Engineer: The target is a DUF1801 domain-containing protein from Undibacterium: MENRVEQFLQDLRLTNAVCYELVQALRQQILSASNSTDETVQEEIKYGGILFAVEQAFCGIFAYANHVSLEFGEGAGLPDQFGVLEGKGKFRRHIKLTTLADIKNKHVMHYIKLAYQGL

The starting nanobody, numbered sequentially along its chain, is: EVQLVESGGGLVQPGGSLRLSCAASRFTIGKYLMYWVRQAPGKGLEWVSEIIGPYGVTKYPDSVKGRFTISRDNAKNTLYLQMNSLRPEDTAVYYCAAQETPSFFEDDSEPETYRGQGTLVTVSS

Structure prediction before any mutation:
Amino acid sequence: MENRVEQFLQDLRLTNAVCYELVQALRQQILSASNSTDETVQEEIKYGGILFAVEQAFCGIFAYANHVSLEFGEGAGLPDQFGVLEGKGKFRRHIKLTTLADIKNKHVMHYIKLAYQGL
Amino acid sequence: EVQLVESGGGLVQPGGSLRLSCAASRFTIGKYLMYWVRQAPGKGLEWVSEIIGPYGVTKYPDSVKGRFTISRDNAKNTLYLQMNSLRPEDTAVYYCAAQETPSFFEDDSEPETYRGQGTLVTVSS
């Protein structure tokens, strides 16, 4: 069966292998956010990236030439304990990642859980 | 339709305190951006506090930080503004407002916004 997310990832692997590895690592953490619940996180290609939702989107992954952005559409409403949320908009905040180590060093799973649990 | 009704305004001496209330009907306040703005005589609107999201993250401009506290009671569907150490320059009509949180990446400049009728706060001897 055709899967738009799989096609997007295959294309990214061919065009930007470094960001592909970051995107896959982030994706696995986001999909794991519902492991202790009955919910299934849905994936959808929108705006040139992957949005993750349970009825409502709570984050998205966007790959650029030299970095990956983990976006929180309502990021202004997330407590920023570690001070890593960036963005000047009214609602959106993001975490910029350039290496796999950034996933741990910028506390990515903490913010994914906050966004998921705040649904 | 959606209504926001402010109350609690009045005359108070400098250094005094007031608590404003904002009762919301026909929507649930918990996920909205809820905020207070004020308009002093002859001046434009000034943002004075906001509370957003299920965790209740708050923000204040420097002009009121430490003196004003925004809060909400989801059971009563009511927003509050506690105003302490009031000064004559706090004299204004205070408005409760709500803004719908947009879907991902929609333009924030067009979200549906609701505002009440206002309640007058006068700080004078």

Analyst: All structures and outcomes here are computed predictions, not measurements.

Engineer: Briefly, what does P54S/F104Y/F105R in the nanobody do to binding?

Analyst: It impairs predicted binding, so the starting design stays. Originally, binder P54 rests on target G118, while in CDR3, F104 sits among target L51, A57, C59 and E71 to G73, and F105 meets target Y47, F62 and R92. The variant has no reliable pose. Arginine may be unwelcome beside target R92, but no swap is isolated.

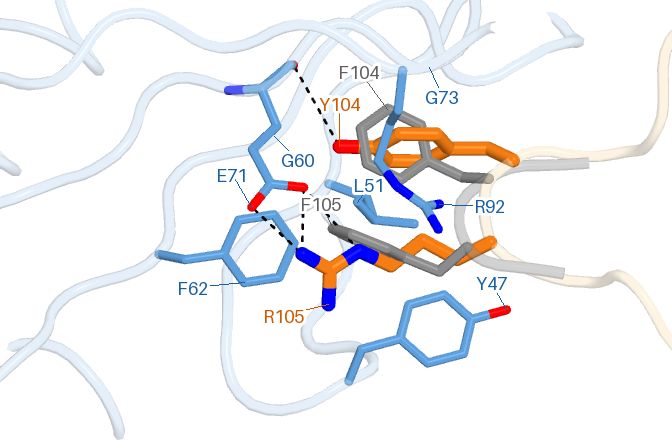
F104Y/F105R near target Y47, L51, F62 and R92, with old side chains gray, new ones orange and target residues blue. Only one of the repeated predictions is pictured each time, with dashes for its possible hydrogen bonds; only those that persist from model to model count as bonds in the text.

Engineer: Would you keep Y55T/T101N or drop it?

Analyst: Drop it; modelled binding suffers greatly. Binder Y55 in CDR2 lies against target L78, P79, L114 and G118, hydrogen-bonding to the last two backbones, while binder T101 in CDR3 touches target E74 and F91. The variant cannot be placed confidently. Threonine probably lacks tyrosine's reach, though either swap could be responsible.

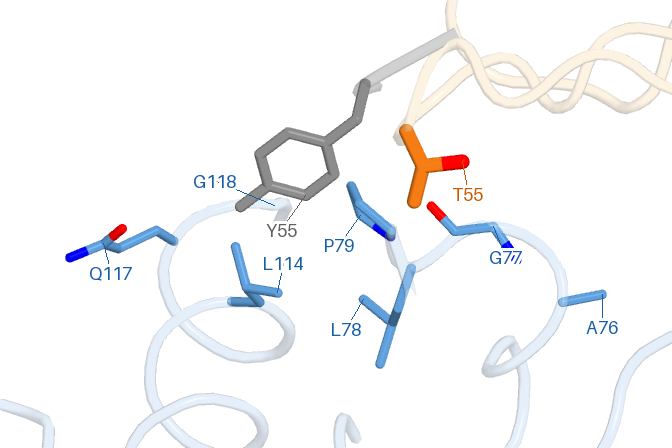
Y55T, overlaid on the earlier pose, near target P79, L114 and G118.

Engineer: What is expected of T101W alone, relative to the best design so far?

Analyst: Binding is likely impaired. Threonine fits against target E74 and F91, whereas tryptophan yields no dependable pose, suggesting that a bulky, rigid ring fits poorly there.

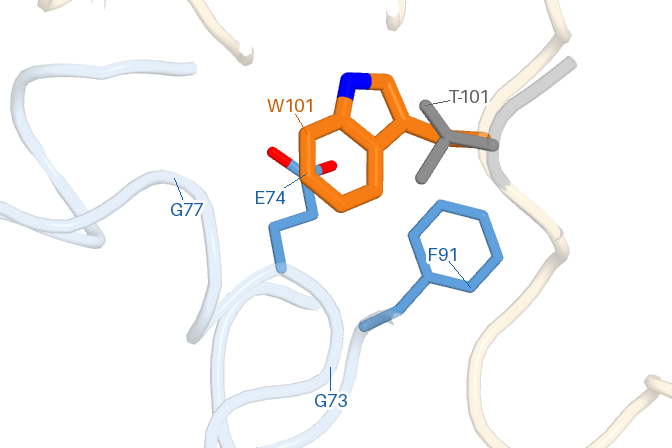
T101W beside target G73, E74 and F91.

Engineer: Rate V57Y/E100A as a modification.

Analyst: Harmful to predicted binding. Binder V57 in CDR2 covers target G77, L78 and P79, while binder E100 in CDR3 only grazes target F91. Tyrosine might crowd valine's spot, but with two swaps and no trustworthy pose, that is uncertain.

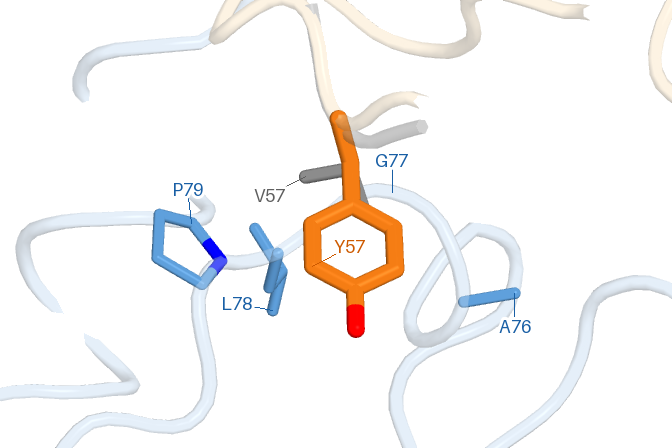
V57Y beside target G77, L78 and P79.

Engineer: How would you describe the impact of V57S?

Analyst: Negative, the predictions say, and no clear pose emerges. Small, polar serine presumably cannot replace valine's nonpolar contact with target G77 to P79.

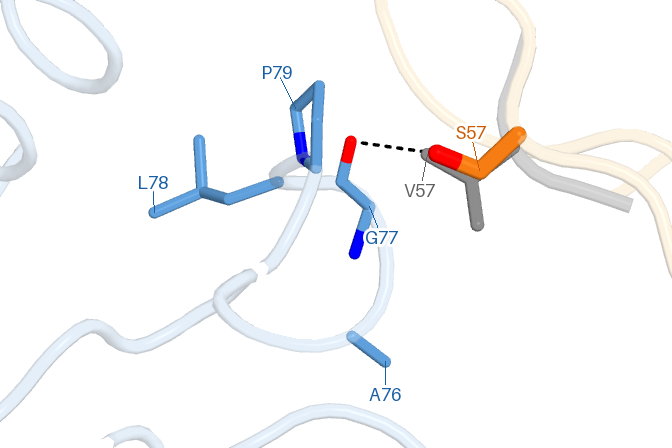
V57S with target A76 through P79.

Engineer: Briefly, F105W and binding?

Analyst: No clear effect is predicted, so phenylalanine stays. Tryptophan keeps target Y47, F62 and R92 as neighbours and adds L51 and E71. The site seems to have room for the larger ring without rewarding it.

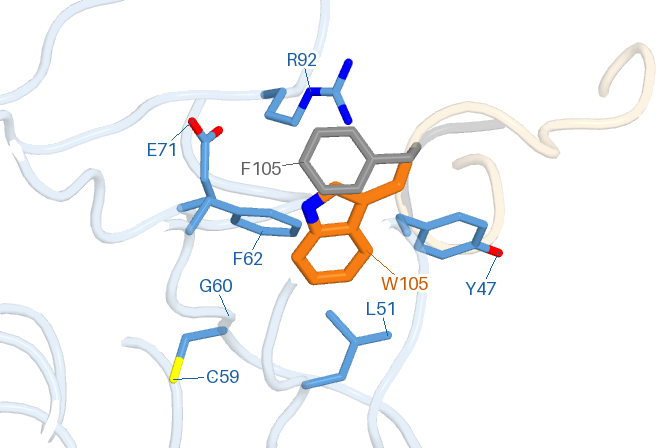
F105W among target Y47, L51, F62, E71 and R92.

Engineer: Would you keep or drop Y32A/T101K?

Analyst: Keep it; predicted binding improves, making this the best design so far. Binder position 32 in CDR1 has no lasting contact before or after. Lysine at 101 retains target E74 and F91 and adds G73. Its flexible chain may suit the ring of F91, and its charge the acidic E74, though Y32A could contribute indirectly.

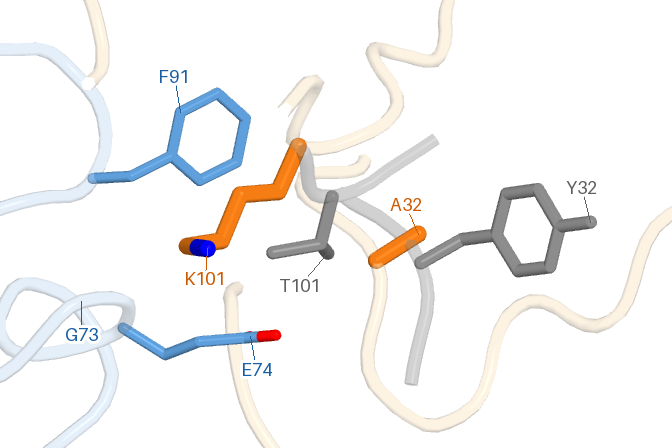
Y32A/T101K, shown with target G73, E74 and F91.

Engineer: Report the expected outcome of L33V/G53A/E106Y against that design.

Analyst: Likely impaired. In CDR3, Y106 settles against target Y47, F62 and R92, where glutamate made only glancing contacts. But shortening CDR1's L33 loosens its contact with target F91, and binder position 53 still only brushes target G77. The pose shifts: binder I52 and K101 both lose F91, and K101 also loses target G73. Those losses may outweigh the gains.

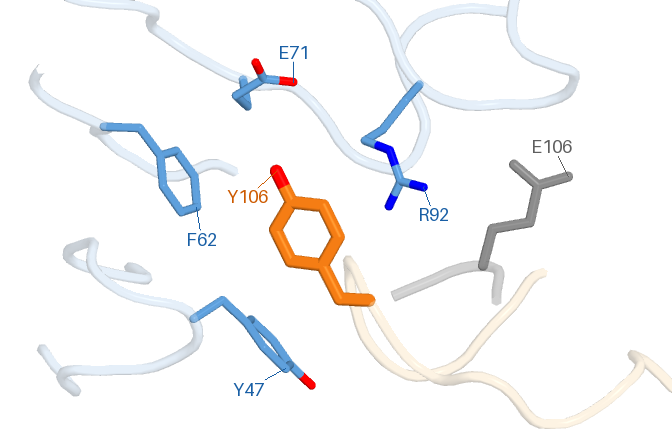
E106Y near target Y47, F62 and R92, with the old binder overlaid on the new pose.

Engineer: How do you rate T113E?

Analyst: Neutral in the predictions, so it is not carried forward. Neither residue at this CDR3 position holds a steady contact. Elsewhere, binder Y55 gains target L78, while binder K101 loses target G73.

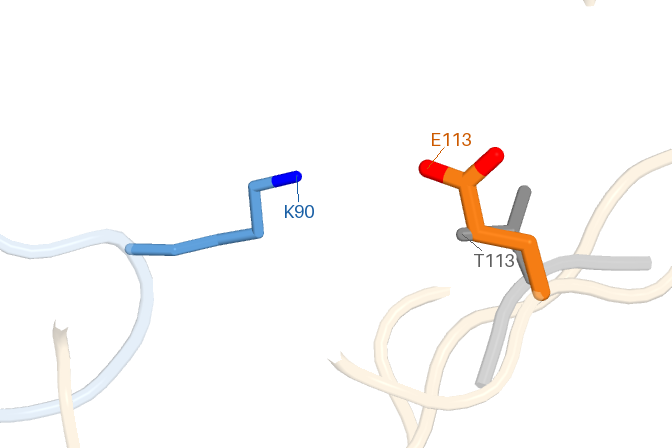
T113E, shown with target K90.

Engineer: What impact does L33Y/Y55H/P102E have?

Analyst: A negative one on computed binding. Histidine at 55 keeps target P79 and L114 but loses both the packing and the hydrogen bond at G118. Binder Y33 adds target K90, and CDR3 position 102 stays unengaged. Although binder K101 and D107 gain hydrogen bonds to the target backbone, I52 and K101 lose packing. The shorter ring at 55 is one plausible cause.

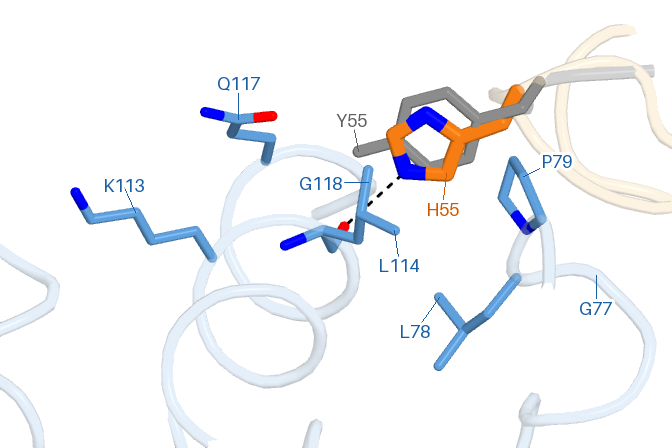
Y55H beside target P79, L114 and G118.

Engineer: In short, what does K101Y do?

Analyst: It severely impairs predicted binding. Lysine lies along target G73, E74 and F91, while tyrosine gives no credible pose. Together with T101W, this suggests that the position tolerates large aromatics poorly.

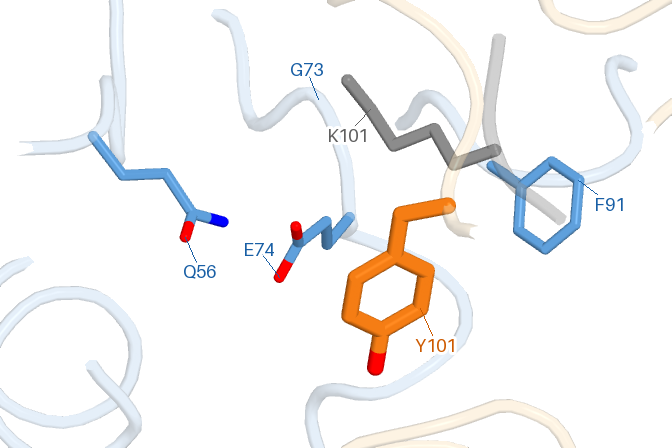
K101Y near target G73, E74 and F91.

Engineer: Keep or drop V57L/F104S/F105M?

Analyst: Either way; modelled binding hardly shifts, so the best design so far stands. Binder L57 adds target L78, and CDR3 rearranges. S104 leaves phenylalanine's site to hydrogen-bond with target Y47, and binder M105 moves in against target L51, A57, C59 and E71 to G73. Binder D108 also gains a salt bridge to target R92. Apparently, either 104 or 105 can cover this largely nonpolar patch.

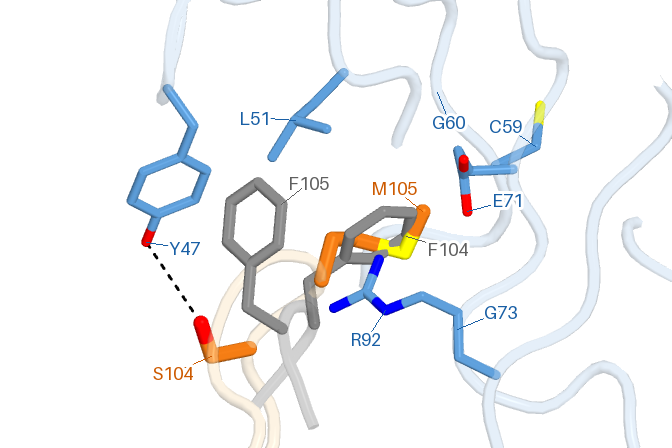
F104S/F105M among target Y47, L51, C59, E71 and R92.

Engineer: What is the expected outcome of Q99S/P111A/T113E?

Analyst: Likely improved, and it becomes the best design so far. In CDR3, serine gives up Q99's hydrogen bond to target K90, and binder E113 now forms a salt bridge with that lysine. Binder position 111 still only skims target F91, while binder K101 trades packing on target G73 and E74 for a hydrogen bond to G73's backbone. Since T113E alone is neutral, the accompanying swaps may free K90 or help glutamate reach it.

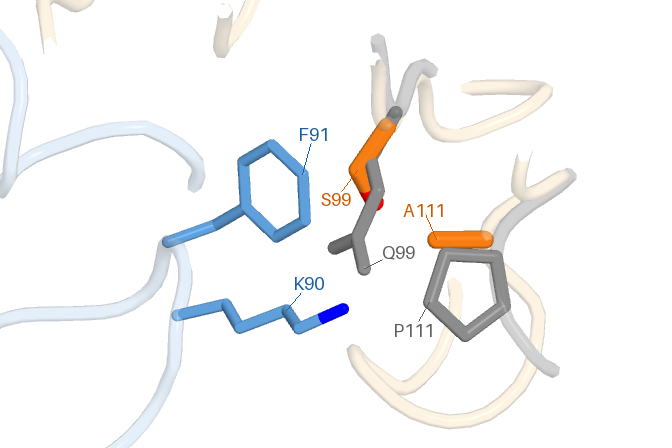
Q99S/P111A beside target K90 and F91.

Engineer: Rate P54Y/F104L/E113Y on that design.

Analyst: Harmful, by prediction. Binder position 54 touches target G118 either way. Leucine at 104 keeps target A57, C59 and G73 but loses F58 and F72, and tyrosine at 113 forfeits the salt bridge to target K90. Either loss could matter.

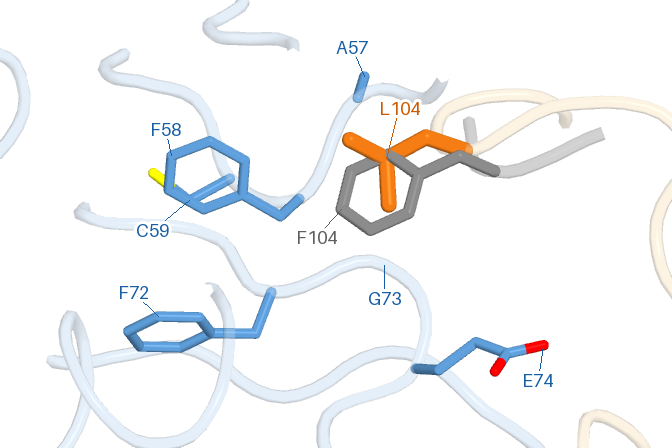
F104L near target A57, F58, C59 and F72.

Engineer: How would you describe the effect of F104I/E113R?

Analyst: Negative for expected binding. Isoleucine loses phenylalanine's contacts and scarcely reaches target L51. Positively charged arginine cannot replace glutamate as a partner for target K90, and binder K101 loses its hydrogen bond to target G73. The two swaps' shares cannot be separated.

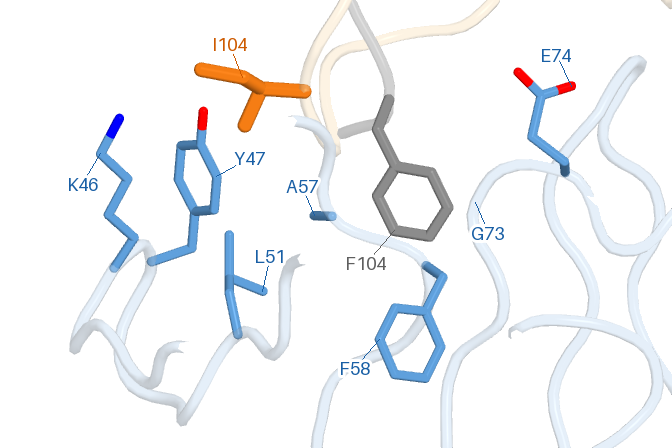
F104I with target L51, A57, F58 and G73.

Engineer: Briefly, F104P and binding?

Analyst: It improves predicted binding and gives the new best design so far. Proline only brushes the target, giving up phenylalanine's packing on A57 to C59, F72 and G73. However, binder F105 picks up target F72 and G73, and binder K31 gains a hydrogen bond to the backbone of target G118. Proline may shape the loop so that its neighbour fills the patch.

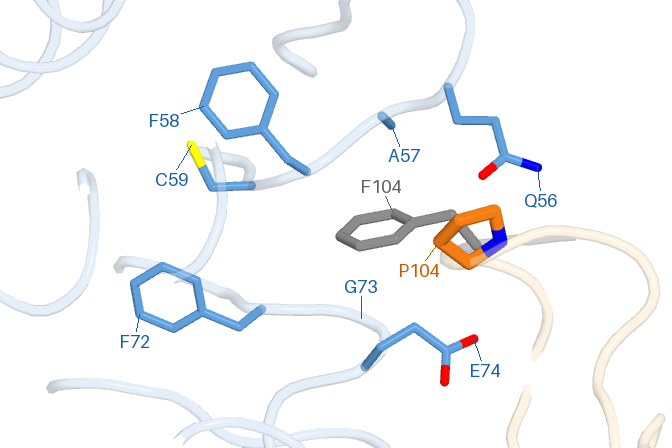
F104P near target Q56, A57, F72 and G73.

Engineer: Would you keep L33E/Y55S/P104H or drop it?

Analyst: Drop it; computed binding suffers badly, with no convincing pose. Glutamate puts a charge where leucine lies against target K90 and F91. Serine removes the ring that meets target P79, L114 and G118, and histidine replaces the lightly touching proline that may shape CDR3. All three could contribute.

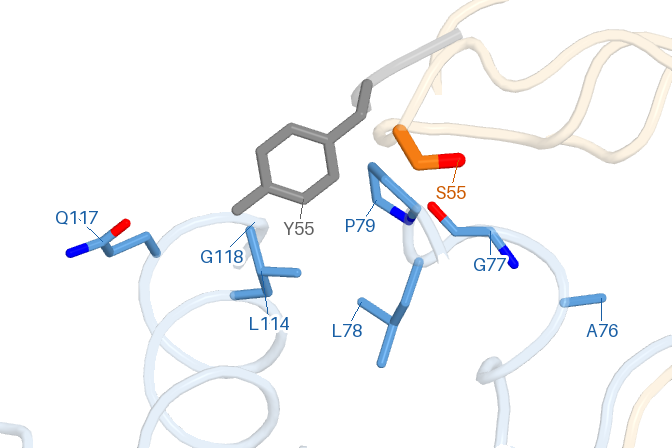
Y55S, overlaid on the earlier pose, with target P79, L114 and G118.

Engineer: Which design is best overall?

Analyst: The one carrying Y32A/Q99S/T101K/F104P/P111A/T113E, which has a confidently modelled interface and is predicted to bind far better than the start: EVQLVESGGGLVQPGGSLRLSCAASRFTIGKALMYWVRQAPGKGLEWVSEIIGPYGVTKYPDSVKGRFTISRDNAKNTLYLQMNSLRPEDTAVYYCAASEKPSPFEDDSEAEEYRGQGTLVTVSS

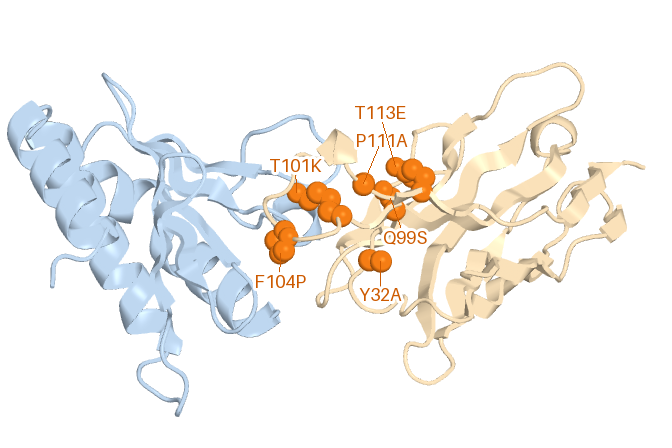
The final complex, with the target pale blue, the binder pale orange and side chains that differ from the start as orange spheres.

Engineer: What does this target want from a binder?

Analyst: The predictions favor a large hydrophobic side chain on the target patch around L51, A57, C59 and F72, supplied by binder F105 with proline before it. In CDR2, they favor tyrosine at 55, reaching the backbones of target L114 and G118, and aliphatic residues at 52 and 57 along target A76 to P79.

Around target K90 and F91, they favor leucine at binder 33, lysine at 101, and aspartate at 108, which hydrogen-bonds to the target backbone. Glutamate at 113 pairs with target K90 when accompanied by Q99S/P111A.

They disfavor large aromatics at binder 101 and serine at 57. Less certainly, because the swaps come in combinations, they also argue against shrinking Y55, placing arginine at 105 or giving up E113's salt bridge.